Swaps in a nanobody against a bacterial four helix bundle protein

The surface covered by this nanobody is formed by two helices and a short stretch of loop on its target, a bacterial four helix bundle protein. It is rich in aspartate and glutamate, interspersed with basic, polar and nonpolar side chains. All structures and binding effects here are computed, and none is measured by experiment.

Target sequence: MMSHNFRKLHIWNDSLELVTDCYRMTESLPSDEKFGLVSQIRRAAVSVSSNIAEGANRSSDKDFVRFLYMSKGSISELITQMEITVRLGMIKANEIEPLNDMLDKLDKSIYKLIQKLKND

Starting nanobody: EVQLVESGGGLVQAGGSLRLSCAASGFTVSINSMYWYRQAPGKEREWVAAIFIGGSTTYADSVKGRFTISRDNSKNTVYLQMNSLKPEDTAVYYCNVRLQVPGKPSESYWGQGTQVTVSS

Modelled complex:
Amino acid sequence: MMSHNFRKLHIWNDSLELVTDCYRMTESLPSDEKFGLVSQIRRAAVSVSSNIAEGANRSSDKDFVRFLYMSKGSISELITQMEITVRLGMIKANEIEPLNDMLDKLDKSIYKLIQKLKND
Amino acid sequence: EVQLVESGGGLVQAGGSLRLSCAASGFTVSINSMYWYRQAPGKEREWVAAIFIGGSTTYADSVKGRFTISRDNSKNTVYLQMNSLKPEDTAVYYCNVRLQVPGKPSESYWGQGTQVTVSS
Repeated sequence: MMSHNFRKLHIWNDSLELVTDCYRMTESLPSDEKFGLVSQIRRAAVSVSSNIAEGANRSSDKDFVRFLYMSKGSISELITQMEITVRLGMIKANEIEPLNDMLDKLDKSIYKLIQKLKND
Repeated sequence: EVQLVESGGGLVQAGGSLRLSCAASGFTVSINSMYWYRQAPGKEREWVAAIFIGGSTTYADSVKGRFTISRDNSKNTVYLQMNSLKPEDTAVYYCNVRLQVPGKPSESYWGQGTQVTVSS
């Protein structure tokens, strides 16, 4: 596929780091959440990366932008799920802060790419 | 056995600099996300900086632009370069990693901490 080799995208590489950290964080959640928050957090994390890669393989920048918005949606889902873990007392707020900052940085990086693709 | 040993703390005047070190043993720094936290007297431990597996870094808002987390994989050591120090940075600084030991849930490991005192 031509102009969007997703393996060279910083946002794709950053999103894989996010997946790894989400998997490690969810290992500390209660076992009762295996099919609840653990499953949902891991699915949302993988969706961030998957949507970036799929969008990059699309034939148009308009389609790429659509998939990048799907990635941003999955980031918002993760932010919410992290807040839920804190409010339910499963993880302390100071333990989730590094992940929330990583999510914020990634979200901003995706937005910058969207703006570039819209203006080109 | 997993160990984290912080060093490099001390007394410094406002505006000064310090470099903290975290010597790790029992695990490999280069394949784990590593964190710095701090705790001021009477306050909860707060996150300061993170370096993720792929090398991306994130920082708490209160230290952005002043602190830099880094690692030296050949020495299995993580650093925190602290510049433009303020009295509000006075705290015990802790190095942290979350690891899964085979057969056990993921756990956080902490060093004993190193005191940083910033005088006005």

Numbering is sequential along each chain, with no antibody scheme applied. One target helix contributes residues from Asp14 to Ser28, the loop adds Leu29 and Pro30, and the other helix contributes residues from Asn94 to Lys105. Each design is built from, and compared with, the parent sequence, meaning the best one so far.

The first design is p.Val29Ile + p.Pro105Arg. Neither the binder's Val29, in CDR1, nor its Pro105, in CDR3, keeps any steady contact with the target. The pair scores far above the starting nanobody and becomes the parent sequence. Ile29 still has no lasting contact, while Arg105 just grazes the target's Pro30. Added positive charge may suit this acidic surface, and removing proline may free the loop, but the contacts explain little and neither swap can be credited alone.

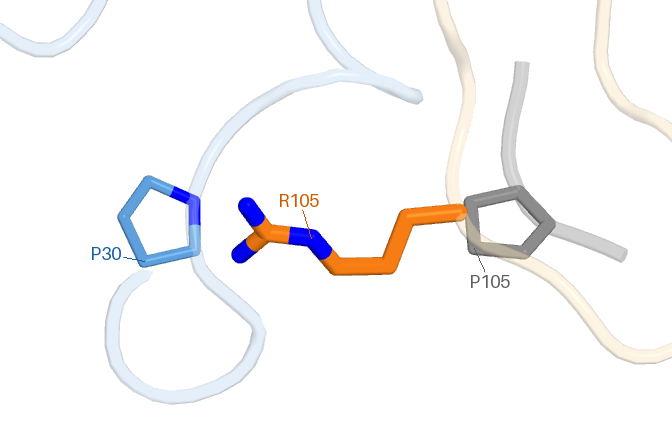
The p.Pro105Arg swap beside target Pro30, with the old side chain gray, the new one orange and the target residue blue. In every panel, a dashed line is a polar contact in that particular model; the text counts only contacts that most of the models share.

Next, p.Phe52Tyr adds a hydroxyl to a CDR2 ring that rests against the target's Asp21, Pro98 and Met102. Computed binding goes down, so Phe52 stays. The tyrosine lies against Glu17, Asp21 and Met102 and hydrogen bonds to the Pro98 backbone. The binder's Tyr35 and Trp47 also gain hydrogen bonds, while its Thr57 loses one to target Lys105. The new bonds perhaps fail to repay the cost of fitting a polar group into a partly nonpolar site.

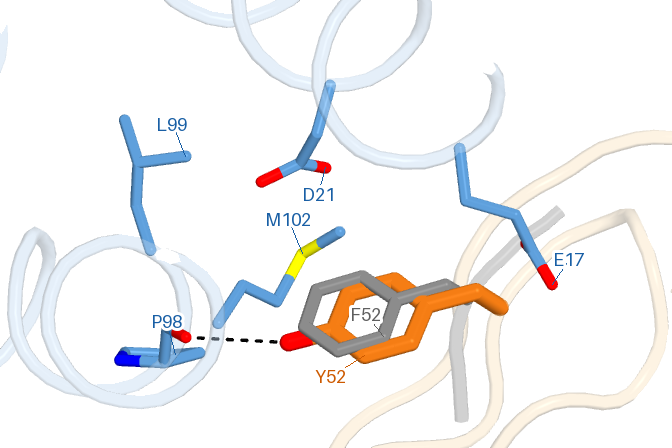
The p.Phe52Tyr swap among target Glu17, Asp21, Pro98, Leu99 and Met102.

In p.Tyr59His, the residue replaced is a CDR2 tyrosine that only brushes target Asp101. The swap is predicted to be neutral and is not kept. Histidine makes the same glancing contact, suggesting that little depends on this side chain.

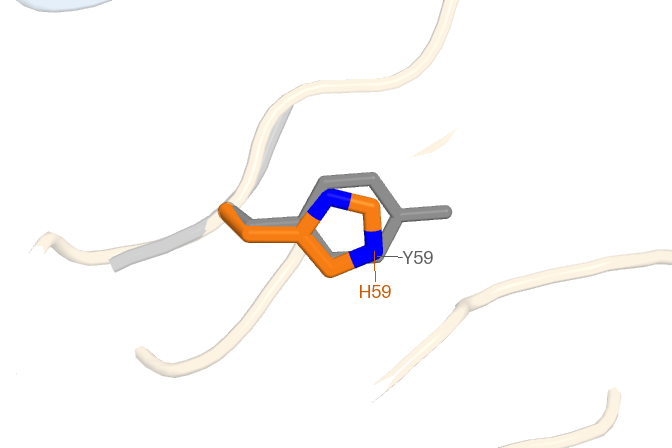
The p.Tyr59His swap, with no target residue near enough to draw.

The design p.Phe52Gln + p.Arg105Lys changes both the ring lying on target Asp21, Pro98 and Met102 and the arginine grazing Pro30. The modelled interaction gets much weaker, and both swaps are dropped. Gln52 contacts Glu17 and Met102 and hydrogen bonds to Asp21, but no longer covers Pro98. Lys105 skims the target's Glu27, Ser28 and Leu29. Lost aromatic packing is a plausible cause, though its share cannot be separated from that of the lysine.

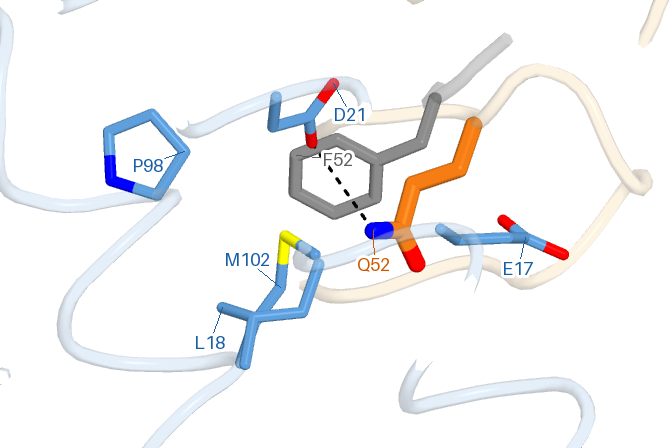
The p.Phe52Gln swap with target Glu17, Leu18, Asp21, Pro98 and Met102.

With p.Ser56Gly, the change falls on a CDR2 hydroxyl that hydrogen bonds to target Glu17. This design is predicted to bind worse, and serine is retained. Glycine bonds to Glu17 through its backbone, which apparently does not make up for the side chain. A more flexible loop may add to the cost.

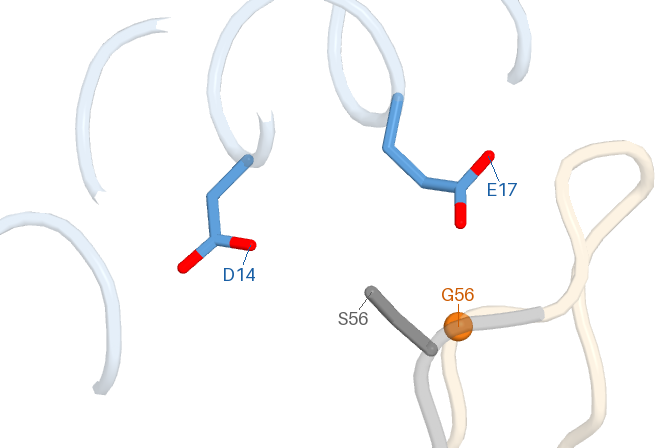
The p.Ser56Gly swap near target Asp14 and Glu17.

The swap p.Phe52Leu puts an aliphatic side chain where the ring meets target Asp21, Pro98 and Met102. It scores below the parent sequence and is set aside. Leucine reaches Glu17 and Met102 but gives up the packing against Asp21 and Pro98. Hydrophobicity alone seems insufficient, probably because it takes a broad, flat ring to fill this space between the helices.

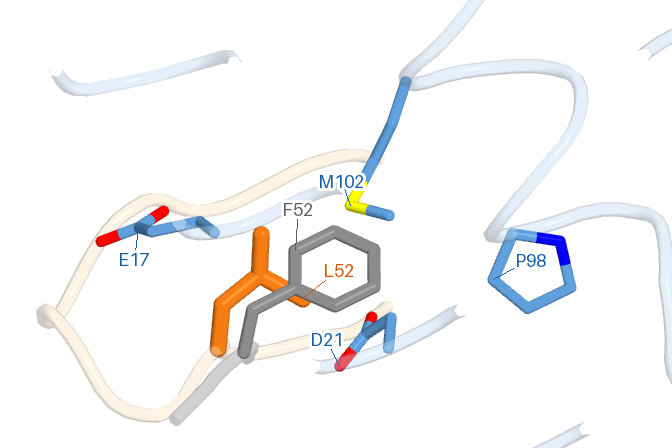
The p.Phe52Leu swap among target Glu17, Asp21, Pro98 and Met102.

In CDR3, p.Gln100Lys replaces a glutamine in marginal contact with target Glu27. Computed binding goes up, and Lys100 joins the parent sequence. The lysine is just as loosely associated with Glu27, so no new bond accounts for the gain. Longer-range attraction to the acidic surface is a reasonable guess.

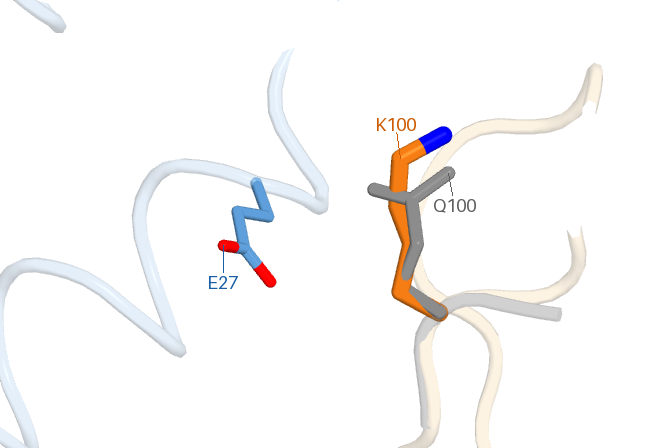
The p.Gln100Lys swap beside target Glu27.

Further along CDR3 comes p.Ser106Arg. The serine sits against target Glu27 and Ser28, hydrogen bonding to both through its backbone and to Glu27 through its hydroxyl. The modelled interaction gets much stronger, and this design becomes the parent sequence. Arg106 keeps the backbone bonds, forms a salt bridge with Glu27, and lies along target Arg24, bonding to its backbone. Elsewhere, the binder's Arg98 trades its salt bridge with target Glu95 and its bond to Ser28 for packing on Glu95 and a bond to that residue's backbone. A close approach between binder Asp61 and target Asp101 also disappears. Arginine's reach and charge likely outweigh any repulsion from Arg24.

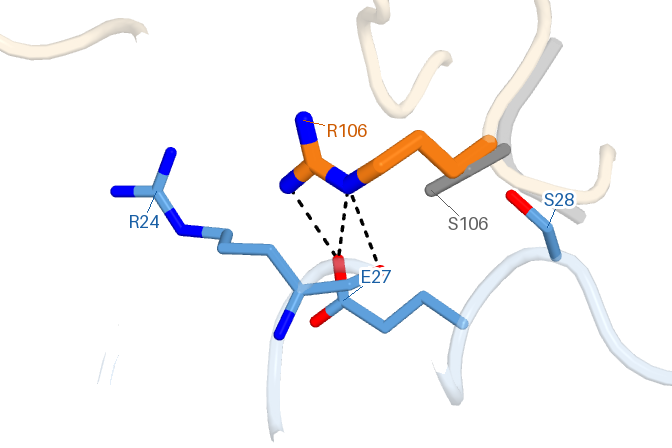
The p.Ser106Arg swap with target Arg24, Glu27 and Ser28.

The design p.Arg106Tyr exchanges that arginine, with its links to target Arg24, Glu27 and Ser28, for an aromatic residue. It is predicted to be strongly deleterious and is discarded. Tyrosine leans on the same residues, but the salt bridge and the hydrogen bonds at this position are gone. The binder's Ser108 also lets go of target Glu95, although its Asn32 gains a bond to Arg24. Bulk appears to be no substitute for the polar network.

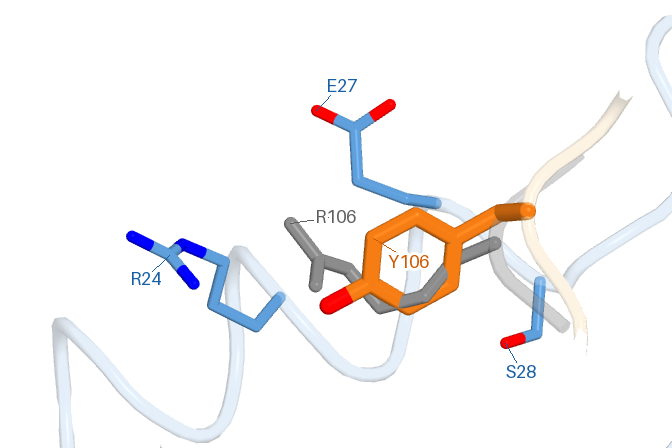
The p.Arg106Tyr swap against target Arg24, Glu27 and Ser28.

At the same position, p.Arg106Gly removes the side chain that pairs with target Glu27 and runs along Arg24. The design scores below the parent sequence, which keeps Arg106. Glycine preserves the backbone bonds to Glu27 and Ser28, and binder Arg98 recovers its salt bridge with Glu95 and its bond to Ser28. This may be why glycine costs less than tyrosine, and it suggests that both main chain and side chain contribute here.

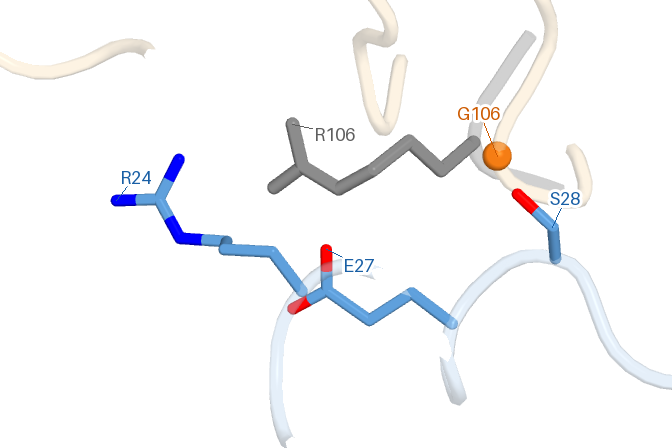
The p.Arg106Gly swap next to target Arg24, Glu27 and Ser28.

Back in CDR2, p.Phe52Lys replaces the ring, which in the current parent sequence contacts target Glu17, Asp21, Pro98 and Met102. Computed binding goes down sharply, and the swap is rejected. The variant cannot be placed reliably on the target, so its contacts are unknown. Despite the nearby acids, a flexible charged chain presumably cannot stand in for a ring over proline and methionine.

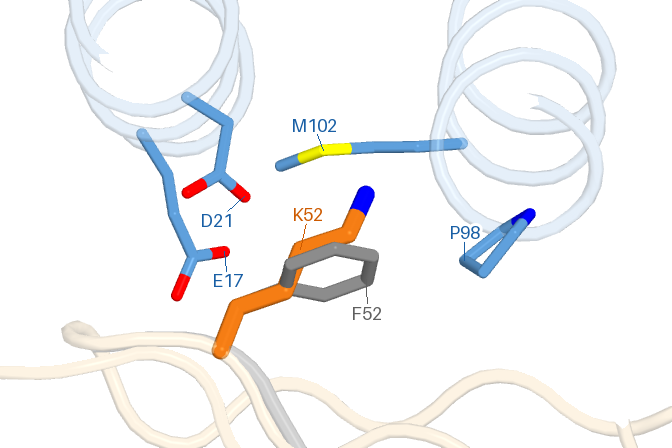
The p.Phe52Lys variant laid onto the earlier design's pose, with target Glu17, Asp21, Pro98 and Met102.

The swap p.Ser33Ile alters a CDR1 serine that hydrogen bonds to target Asp21. The modelled interaction gets weaker, so serine remains. Isoleucine presses against Asp21 without bonding to it, and the binder's Gly54, Gly55 and Ser56 lose their backbone bonds to target Glu17. The branched side chain probably both deprives the carboxylate of a partner and nudges the neighboring loop.

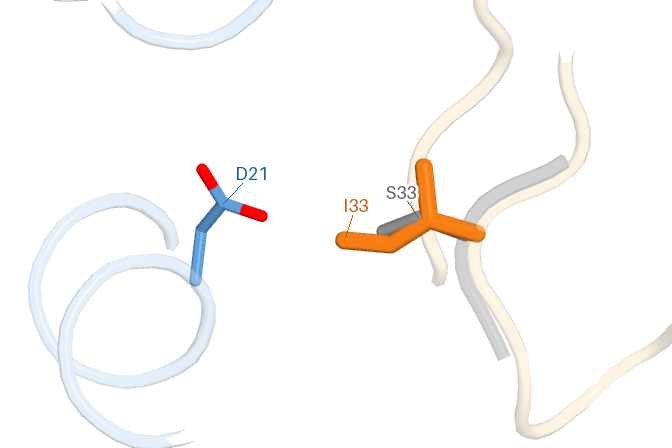
The p.Ser33Ile swap beside target Asp21.

In p.Gly54Asp, a side chain is added to a CDR2 glycine whose backbone bonds to target Glu17. This design is predicted to bind far worse and is not carried forward. No trustworthy arrangement of the complex emerges. Repulsion from Glu17 is a likely cause, though the turn may also need the backbone angles that glycine allows.

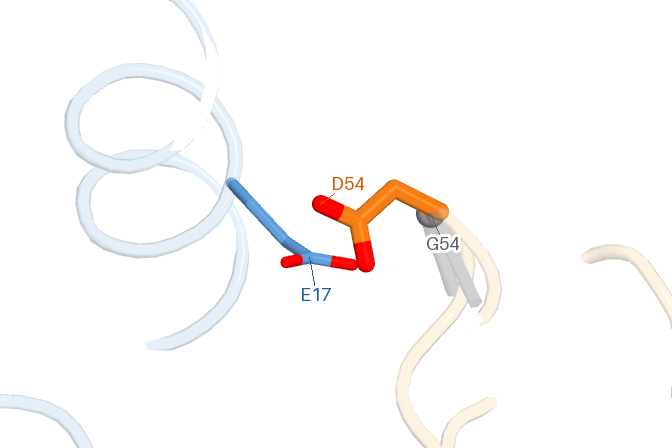
The p.Gly54Asp variant overlaid on the earlier design's pose, near target Glu17.

The design p.Tyr35Pro + p.Gly55Lys changes a CDR1 tyrosine resting on target Pro98 and a CDR2 glycine whose backbone bonds to Glu17. It scores far below the parent sequence, and neither swap is kept. Pro35 hardly reaches Pro98, Lys55 only skims Glu17, and binder Arg98 shifts back to its salt bridge with Glu95. Proline may distort the strand as well as remove packing, and lysine may disturb the turn, but the two effects cannot be told apart.

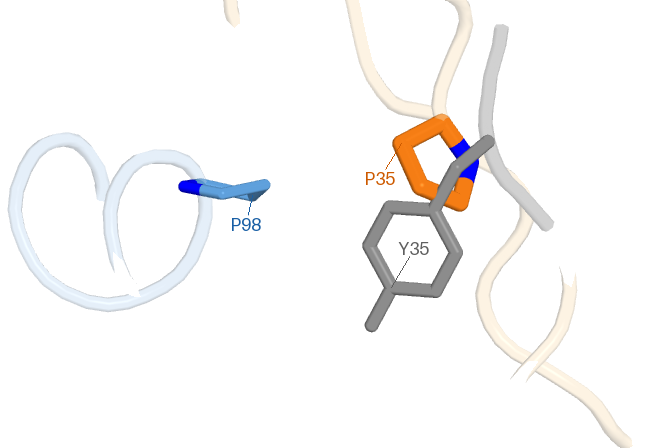
The p.Tyr35Pro swap beside target Pro98.

With p.Tyr59Lys, a positive charge replaces the CDR2 tyrosine at the fringe of target Asp101. Computed binding stays about level, and the parent sequence is unchanged. Lysine remains as peripheral as tyrosine and histidine, probably too far out to pair with the aspartate.

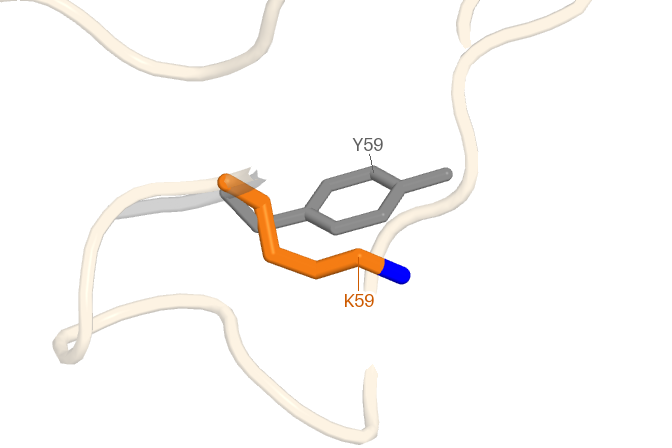
The p.Tyr59Lys swap, with no target residue within drawing distance.

The swap p.Ile31Val shortens a CDR1 residue whose backbone hydrogen bonds to target Arg24. It is predicted to be neutral, and Ile31 stays. Valine makes the same bond, as expected of a contact that does not use the side chain.

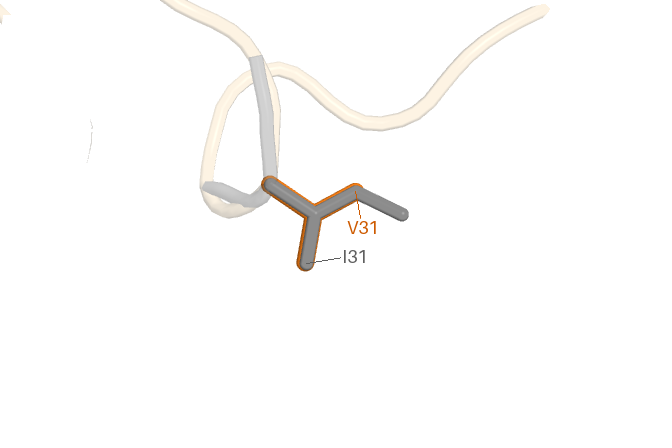
The p.Ile31Val swap, with no target residue close enough to show.

The design p.Arg105Lys + p.Arg106Ile changes adjacent CDR3 arginines. By now Arg105 lies across target Ser28, Leu29 and Pro30 and bonds to the Ser28 backbone, while Arg106 engages Arg24, Glu27 and Ser28. The modelled interaction gets far weaker, so both arginines are retained. Lys105 has no lasting contact, and Ile106 merely rests against Arg24 and Glu27. The binder's Ile31 and Ser108 lose their hydrogen bonds, and its Asp61 again approaches target Asp101. Loss of the polar contacts around the end of the helix is the likely cause, without either swap being singled out.

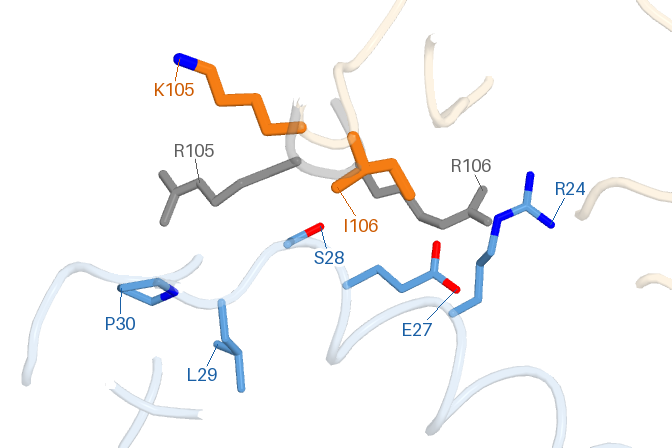
The p.Arg105Lys + p.Arg106Ile swaps with target Arg24, Glu27, Ser28, Leu29 and Pro30.

In CDR2, p.Thr58Ala trims a threonine that sits against target Asp101. The design scores about the same as the parent sequence and is not adopted. Alanine still meets Asp101, so the threonine's hydroxyl and methyl groups seem to add little.

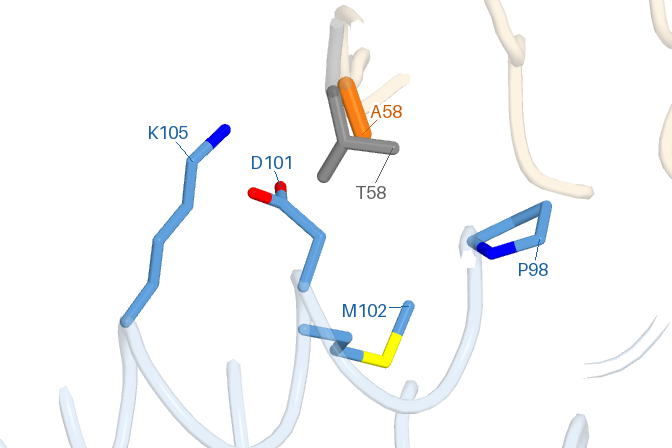
The p.Thr58Ala swap near target Pro98, Asp101, Met102 and Lys105.

The best design overall is p.Val29Ile + p.Gln100Lys + p.Pro105Arg + p.Ser106Arg. It is predicted to bind far better than the starting nanobody, and its interface is modelled with confidence.

Final sequence: EVQLVESGGGLVQAGGSLRLSCAASGFTISINSMYWYRQAPGKEREWVAAIFIGGSTTYADSVKGRFTISRDNSKNTVYLQMNSLKPEDTAVYYCNVRLKVPGKRRESYWGQGTQVTVSS

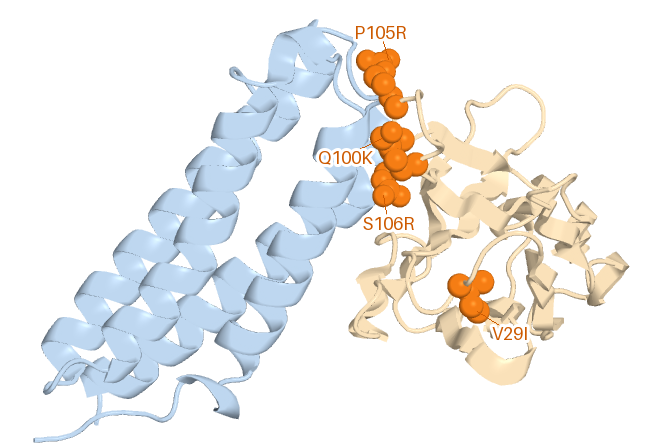
The whole final complex, with the target pale blue, the binder pale orange and the side chains that differ from the start as orange spheres.

Against this target, the predictions favor a positively charged CDR3 facing the helix end around Glu27 and Ser28. The clearest preference is for arginine at binder position 106, where it combines a salt bridge, packing and backbone hydrogen bonds. Lysine at 100 also helps. Arginine at 105 covers the target's loop, although its contribution is never isolated.

Between the helices, the predictions favor phenylalanine at binder position 52 over tyrosine, leucine or lysine. Around it they favor small hydrogen bond donors, with Ser33 facing target Asp21 and the turn of Gly54, Gly55 and Ser56 facing Glu17. Along the other helix, the binder's Tyr35, Tyr37, Trp47, Lys64 and Arg98 make contacts in the model, but none is tested alone. Binder positions 31, 58 and 59 tolerate the swaps tried without gaining from them.

The changes to avoid, by these predictions, are replacing the Phe52 ring, removing the hydroxyls at 33 or 56, placing an acid at 54 beside target Glu17, and putting a bulky uncharged residue at 106. Even on so acidic a surface, positive charge is predicted to help only where it leaves the existing packing and backbone bonds intact.